Side-chain edits in a nanobody against a bacterial ABM domain-containing protein

The target was a bacterial ABM domain-containing protein: MIVLTGILRCATQAEADIVRRLLPEHTRLTHAETGCLAFEVTVTDDPLIWRVEEQFSDRETFAAHQQRTRASAWGEATRAIVREYEITEVNAE

The starting nanobody, numbered sequentially along its chain, was: QLQLVESGGGLVQAGGSMRLSCAASRNVYINYIGWHRQAPGKQRELVAKIISGYLVYADSVKGRFTISRDNTKNTVYLQMNSLKVEDTAVYYCAAFIRSELALYWGQGTQVTVSS

Folding the sequences together gives this model.
Amino acid sequence: MIVLTGILRCATQAEADIVRRLLPEHTRLTHAETGCLAFEVTVTDDPLIWRVEEQFSDRETFAAHQQRTRASAWGEATRAIVREYEITEVNAE
Amino acid sequence: QLQLVESGGGLVQAGGSMRLSCAASRNVYINYIGWHRQAPGKQRELVAKIISGYLVYADSVKGRFTISRDNTKNTVYLQMNSLKVEDTAVYYCAAFIRSELALYWGQGTQVTVSS
């Protein structure tokens, strides 16, 4: 199991507006992925800071998610937004 | 620990129907629950899931299978219609408990579709 936690740190309101606009479809597509166990991106008390929490079944399904994300409308539009992520692998039965 | 118990598998002729059940041993919020299958000599594959209220199906079963949940019984179902020989597999229930960061599996139930 792959666990990702962290934040999206928007530098401007324009970047935060991109996140707000594109996040619903990105979330829908991520939930549809075979290995997605959980995916949440939520704004904090700071409108420029977004909390990210993800769980994927294994390394292969997480890699597939990263590849699809990079090529998506979300990935293209948010490429410049700073990501402060921690990725860990957790043994599951 | 969560225990998942599958039931409803067996032998069925092609074109037939079957309903699988998965009962959870605890009354716990389950954000993710799904059905997987493993055919002889193949890797385990997702068949259907409920994740954050969304229903997701593998392309090979769309229009033939329906996943549903009865929260009053802590049970999830897989209704399988228009069964094909290719649907022959061991079917596993899986649940992800986010508060525990744990993925639980049932023991599996055999589904055999004969021509």

All structures and outcomes described here were model predictions, and none was tested by experiment.

The first candidate combined Y32F in CDR1 with Y54W in CDR2, replacing tyrosines that lay against target L37 and H31, respectively. The pair was expected to hurt, so the starting design remained the running best. Both new rings kept the same partners, and the contacts did not explain the decline.

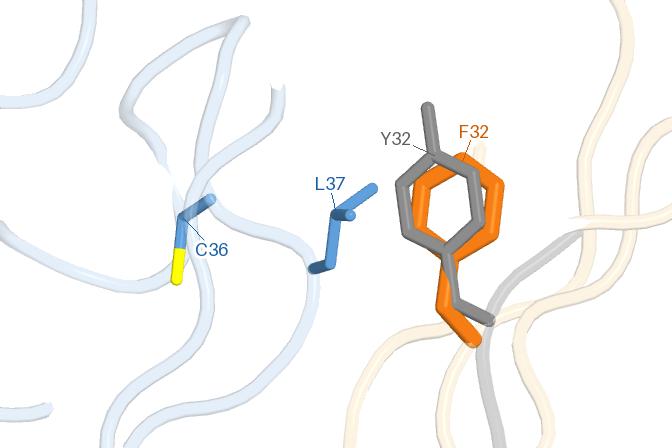
Y32F beside target C36 and L37, with the old side chain gray, the new one orange and target residues blue. Throughout, dashed lines are the polar contacts of just the one model drawn; the text follows the consensus of the predictions, so the two can differ.

Y32T was next paired with L101E in CDR3, where the tyrosine had rested on target L37 and the leucine on target Q55. These edits were expected to hurt severely. The nanobody could not be placed reliably; lost nonpolar surface or an ill-placed charge might have been responsible.

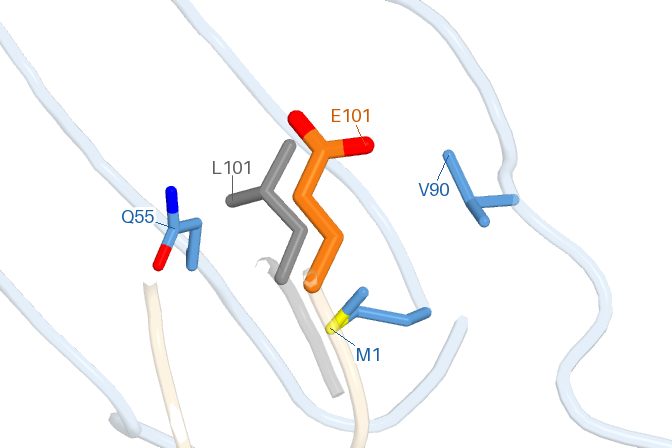
L101E with target M1, Q55 and V90.

S52G and R98K replaced a serine that grazed target H31 and an arginine that lay against target E40 and formed salt bridges with E40 and E53. Little change was expected, and the pair was not retained. G52 still grazed H31, while K98 kept the salt bridges, suggesting that either positive side chain suited this acidic patch.

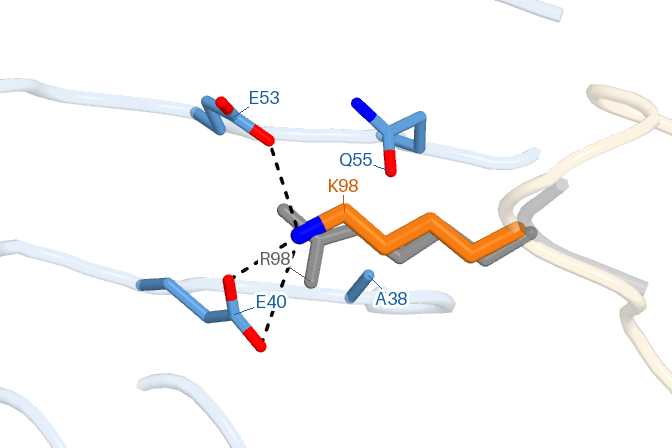
R98K with target A38, E40, E53 and Q55.

I51F and A102V enlarged an isoleucine seated against target H31, C36 and L37 and an alanine that only brushed target M1. Together they were expected to hurt greatly. No dependable binding geometry emerged. The rigid ring may have crowded its site, although the effects of the edits could not be separated.

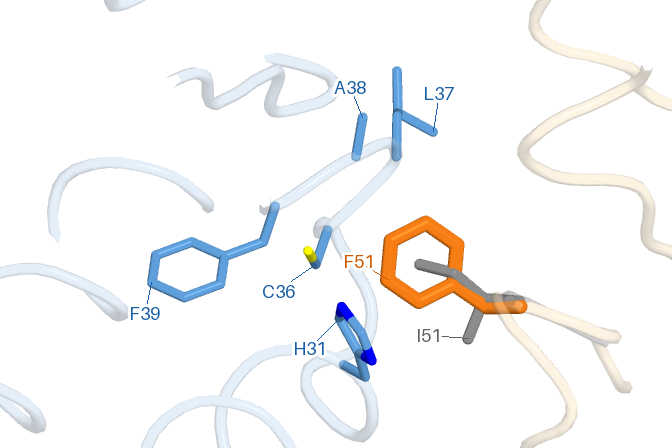
I51F among target H31, C36, L37, A38 and F39.

Another candidate changed the same isoleucine through I51M and added S52K at the serine bordering target H31. This combination was expected to hurt. Yet M51 kept the isoleucine's partners, K52 settled against H31, and binder Y54 and R98 reached target R28 and A38, respectively. The added contacts thus gave no account of the outcome.

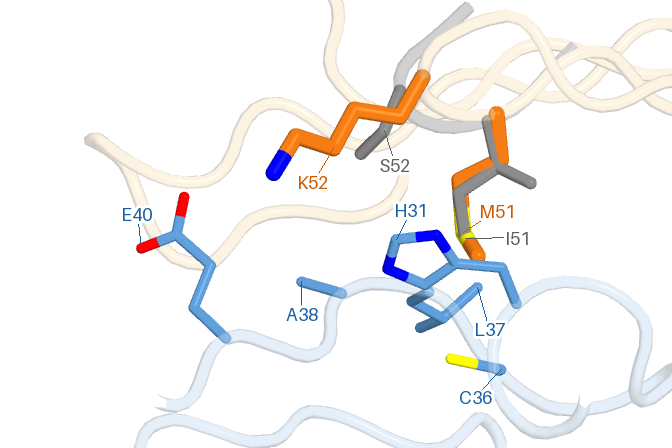
I51M and S52K with target H31, C36, L37, A38 and E40.

Y32M and R98K altered the tyrosine on target L37 and the arginine bridging target E40 and E53. They were expected to help, and both entered the running best. M32 stayed on L37, while K98 kept the salt bridges and also pressed against target E53 and Q55. Flexible methionine may have fitted the leucine better than a ring did, but neither edit was tested alone.

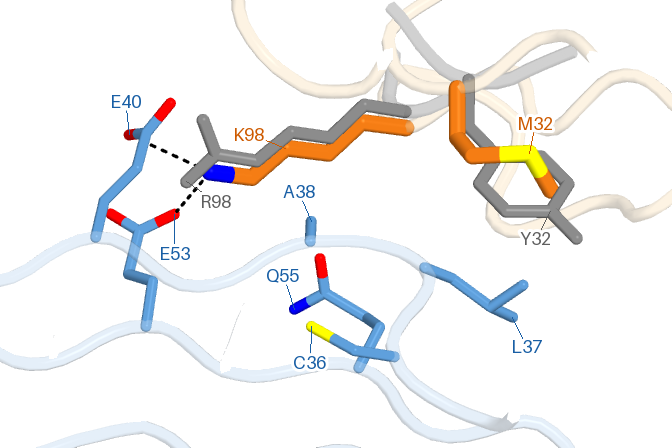
R98K and Y32M with target C36, L37, A38, E40, E53 and Q55.

On this background, L101V shortened a leucine that touched target V3 and Q55. The edit was expected to hurt badly. Valine only skimmed target M1, V3 and A92, and binder K98 lost its contact with Q55. The leucine's reach probably helped seat CDR3 against the target's strands.

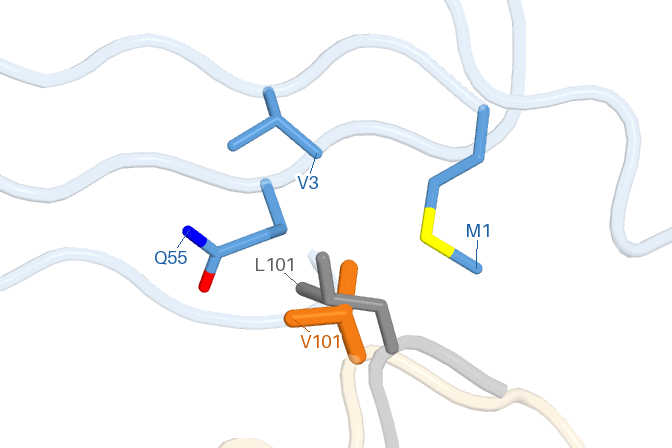
L101V near target M1, V3 and Q55.

Y54E put an acid in place of the tyrosine resting on target H31. It was expected to help and was carried forward with M32 and K98. E54 lay against R28 and H31 in the target's helix and hydrogen-bonded to H31, although binder L101 lost target V3. The hydrogen bond, perhaps aided by the nearby arginine's positive charge, was a likely source of the gain.

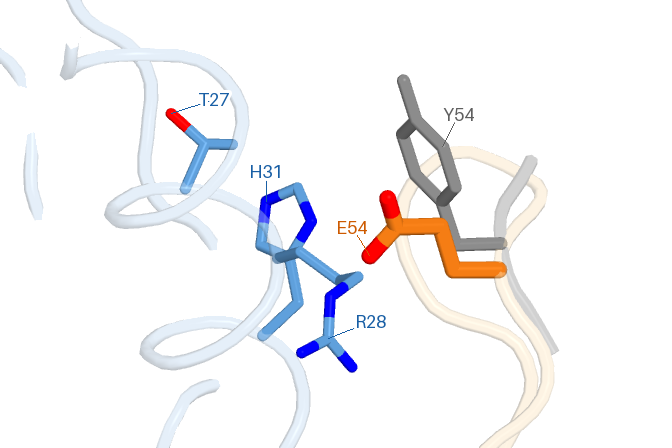
Y54E beside target T27, R28 and H31.

E54W then exchanged that glutamate, with its hold on target R28 and H31, for a large aromatic residue. The exchange was expected to hurt. Tryptophan made only glancing contact with H31, suggesting that bulk could not replace a matched polar interaction.

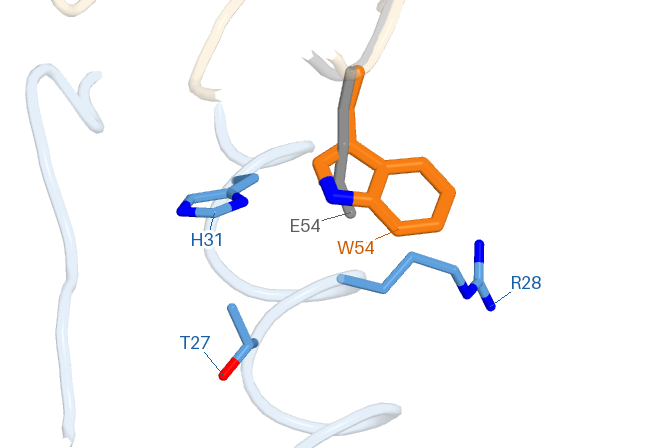
E54W beside target T27, R28 and H31.

M32E and E100L changed the methionine on target L37 and a CDR3 glutamate with no consistent target partner. This candidate was expected to hurt severely, and its placement on the target was uncertain. A carboxylate beside the nonpolar L37 was a plausible cause, though E100L might also have disturbed its loop.

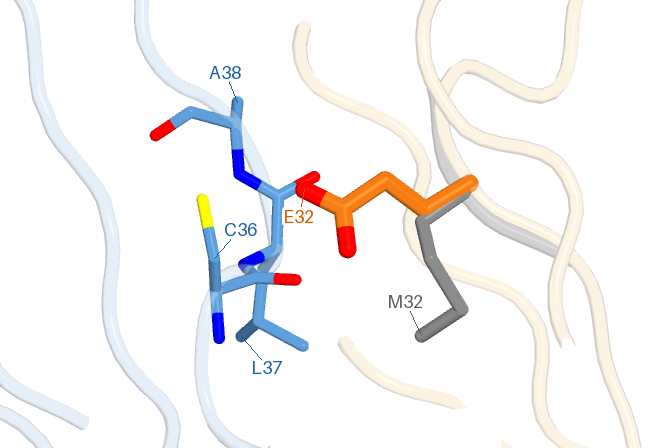
M32E, overlaid on the earlier design's pose, with target C36, L37 and A38.

E54G and K98N replaced the glutamate hydrogen-bonded to target H31 and the lysine paired with target E40 and E53. The two edits were expected to hurt greatly. No reliable complex was predicted. Glycine lacks a side chain and asparagine cannot form salt bridges, so either loss could have mattered.

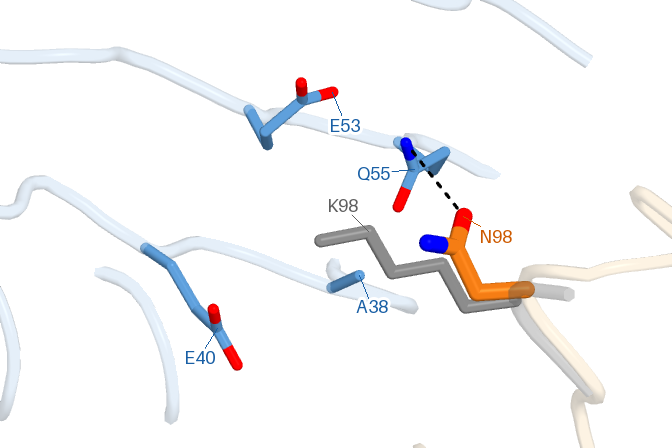
K98N with target A38, E40, E53 and Q55.

F96L edited the CDR3 phenylalanine that spanned target M1, L37, A38 and Q55. It was expected to hurt. Leucine retained only L37, and binder K98 and L101 both lost Q55, which suggested that the ring filled this site and also helped position its neighbours.

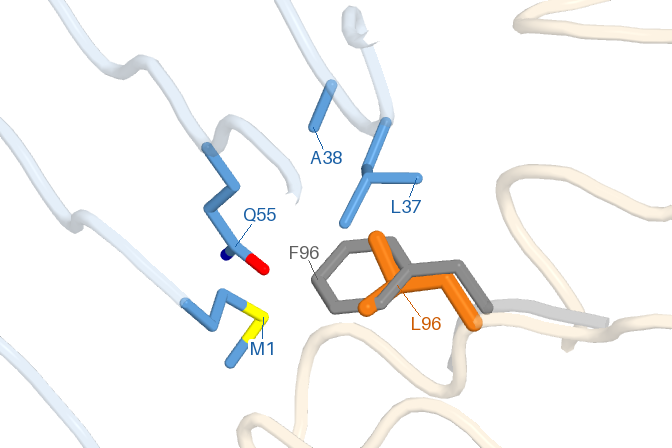
F96L among target M1, L37, A38 and Q55.

I51Y and F96Q changed both that phenylalanine and the isoleucine on target H31, C36 and L37. The combination was expected to hurt badly, and it yielded no trustworthy arrangement of the two proteins. Extra bulk at binder position 51, polarity at 96, or both may have disrupted the packing around L37.

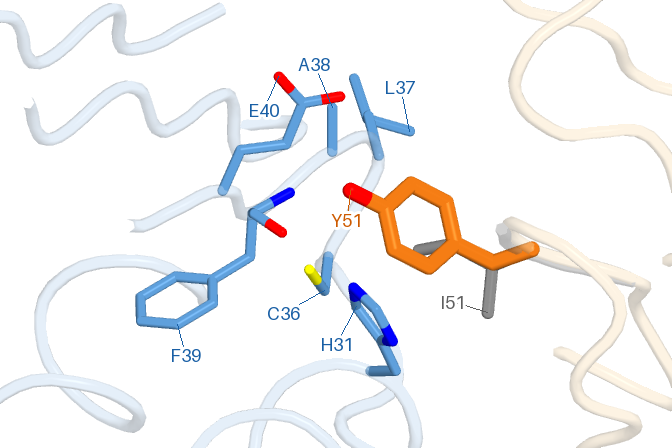
I51Y, overlaid on the earlier design's pose, with target H31 and C36 through E40.

V56W enlarged a CDR2 valine that sat on target A32. It was expected to make little difference, and the running best kept valine. Tryptophan touched target A32 and T34 and hydrogen-bonded to the A32 backbone, so the site apparently had room for a large ring without rewarding it.

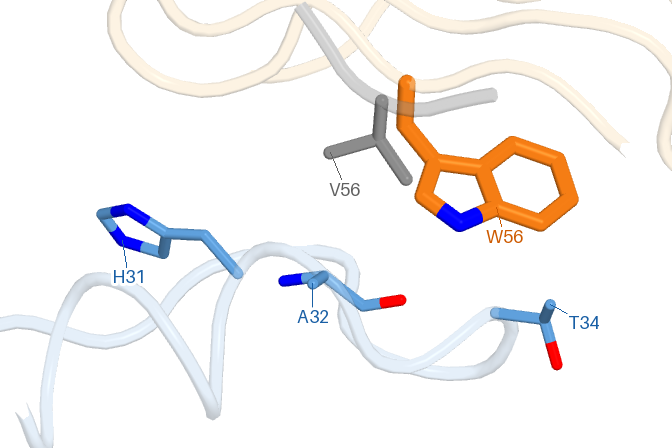
V56W near target H31, A32 and T34.

The same edit beside target A32, V56W, was then combined with K49W, replacing a lysine hydrogen-bonded to the backbone of target H31, E33 and C36. This pair was expected to hurt severely. The binding mode was left unresolved. Since V56W alone had been neutral, K49W was the likely cause: an indole cannot reproduce the way lysine's compact ammonium group engages surrounding backbone carbonyls.

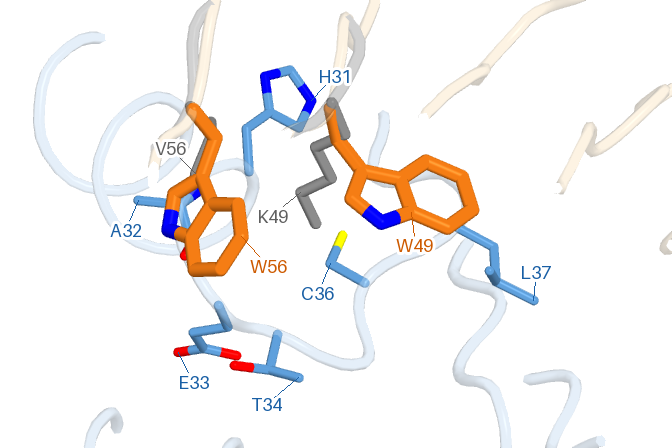
V56W and K49W, overlaid on the earlier design's pose, with target H31, A32, E33, T34, C36 and L37.

A102K introduced a long, charged side chain where alanine had brushed target M1. It was expected neither to help nor to hurt and was not kept. Lysine likewise scarcely reached M1, while binder L101 regained target V3. Position 102 therefore seemed peripheral to the interface.

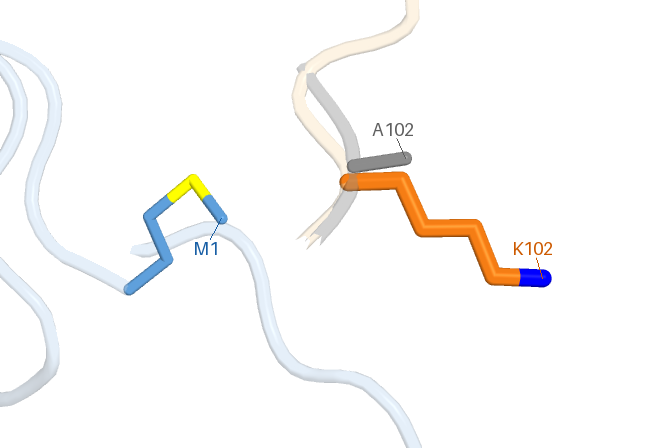
A102K near target M1.

F96W expanded the ring lying across target M1, L37, A38 and Q55. The edit was expected to hurt greatly. Tryptophan gained a hydrogen bond to Q55 but lost A38, while binder K98 no longer packed against target E53, nor binder L101 against Q55. The larger ring probably displaced its CDR3 neighbours; taken with F96L, this implied a site closely matched to phenylalanine.

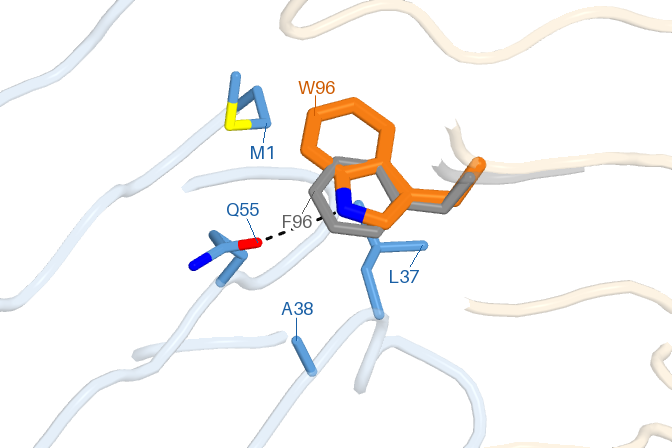
F96W among target M1, L37, A38 and Q55.

S52G, on its own, removed the serine side chain at the edge of target H31. No appreciable effect was expected, and serine stayed. Glycine made the same marginal contact, suggesting that the hydroxyl contributed little.

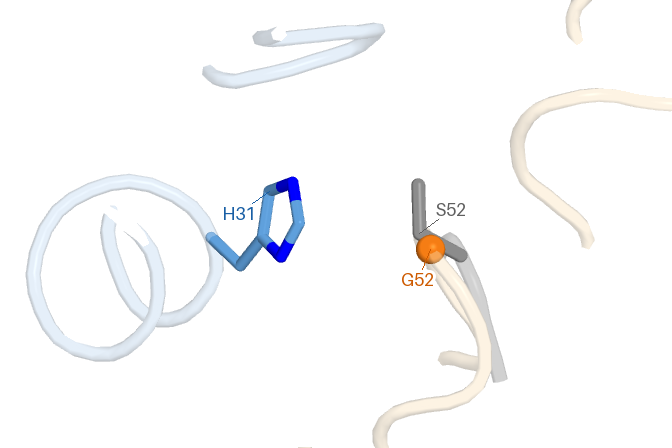
S52G beside target H31.

L103F placed a ring where a CDR3 leucine had met target L37. This candidate was expected to hurt. Phenylalanine still touched L37, so the contacts left the cause open, although a poorer fit of the flat ring was possible.

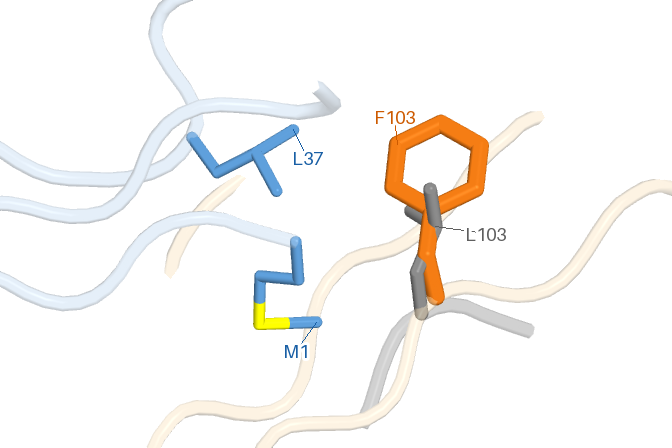
L103F with target M1 and L37.

The best design overall carried Y32M, Y54E and R98K, which together were expected to help greatly relative to the start. Its interface was predicted with confidence, and its sequence was: QLQLVESGGGLVQAGGSMRLSCAASRNVYINMIGWHRQAPGKQRELVAKIISGELVYADSVKGRFTISRDNTKNTVYLQMNSLKVEDTAVYYCAAFIKSELALYWGQGTQVTVSS

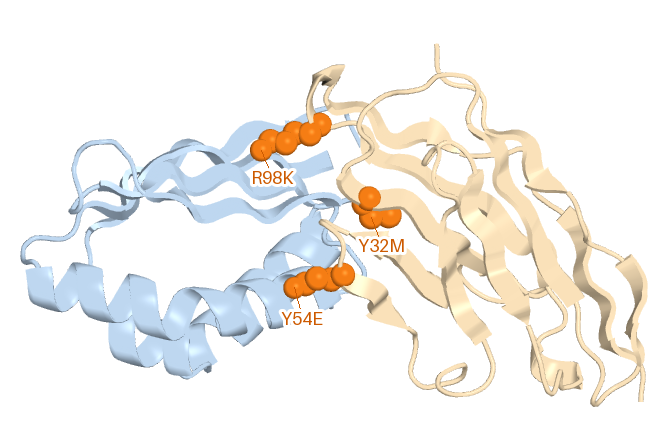
The final complex, with the target pale blue, the binder pale orange and the side chains changed by Y32M, Y54E and R98K as orange spheres.

Overall, the predictions favored a nonpolar cluster around target L37, formed by binder M32, I51, F96 and L103, with binder L101 long enough to reach target Q55. Around this cluster they favored specific polar partners: binder K49 for the backbone of target H31, E33 and C36, glutamate at binder position 54 for target R28 and H31, and a positive side chain at binder position 98 for target E40 and E53. Binder L46, never varied, rested on target T34, while binder positions 52, 56 and 102 tolerated glycine, tryptophan and lysine, respectively.

The binder edits to avoid were resizing F96, shortening L101, enlarging L103 and placing tryptophan at 49 or 54. Aromatic residues at 51 and threonine or glutamate at 32 also appeared unfavorable, although they were seen only in paired edits. Matched shape and charge counted for more in these predictions than added bulk or extra contacts.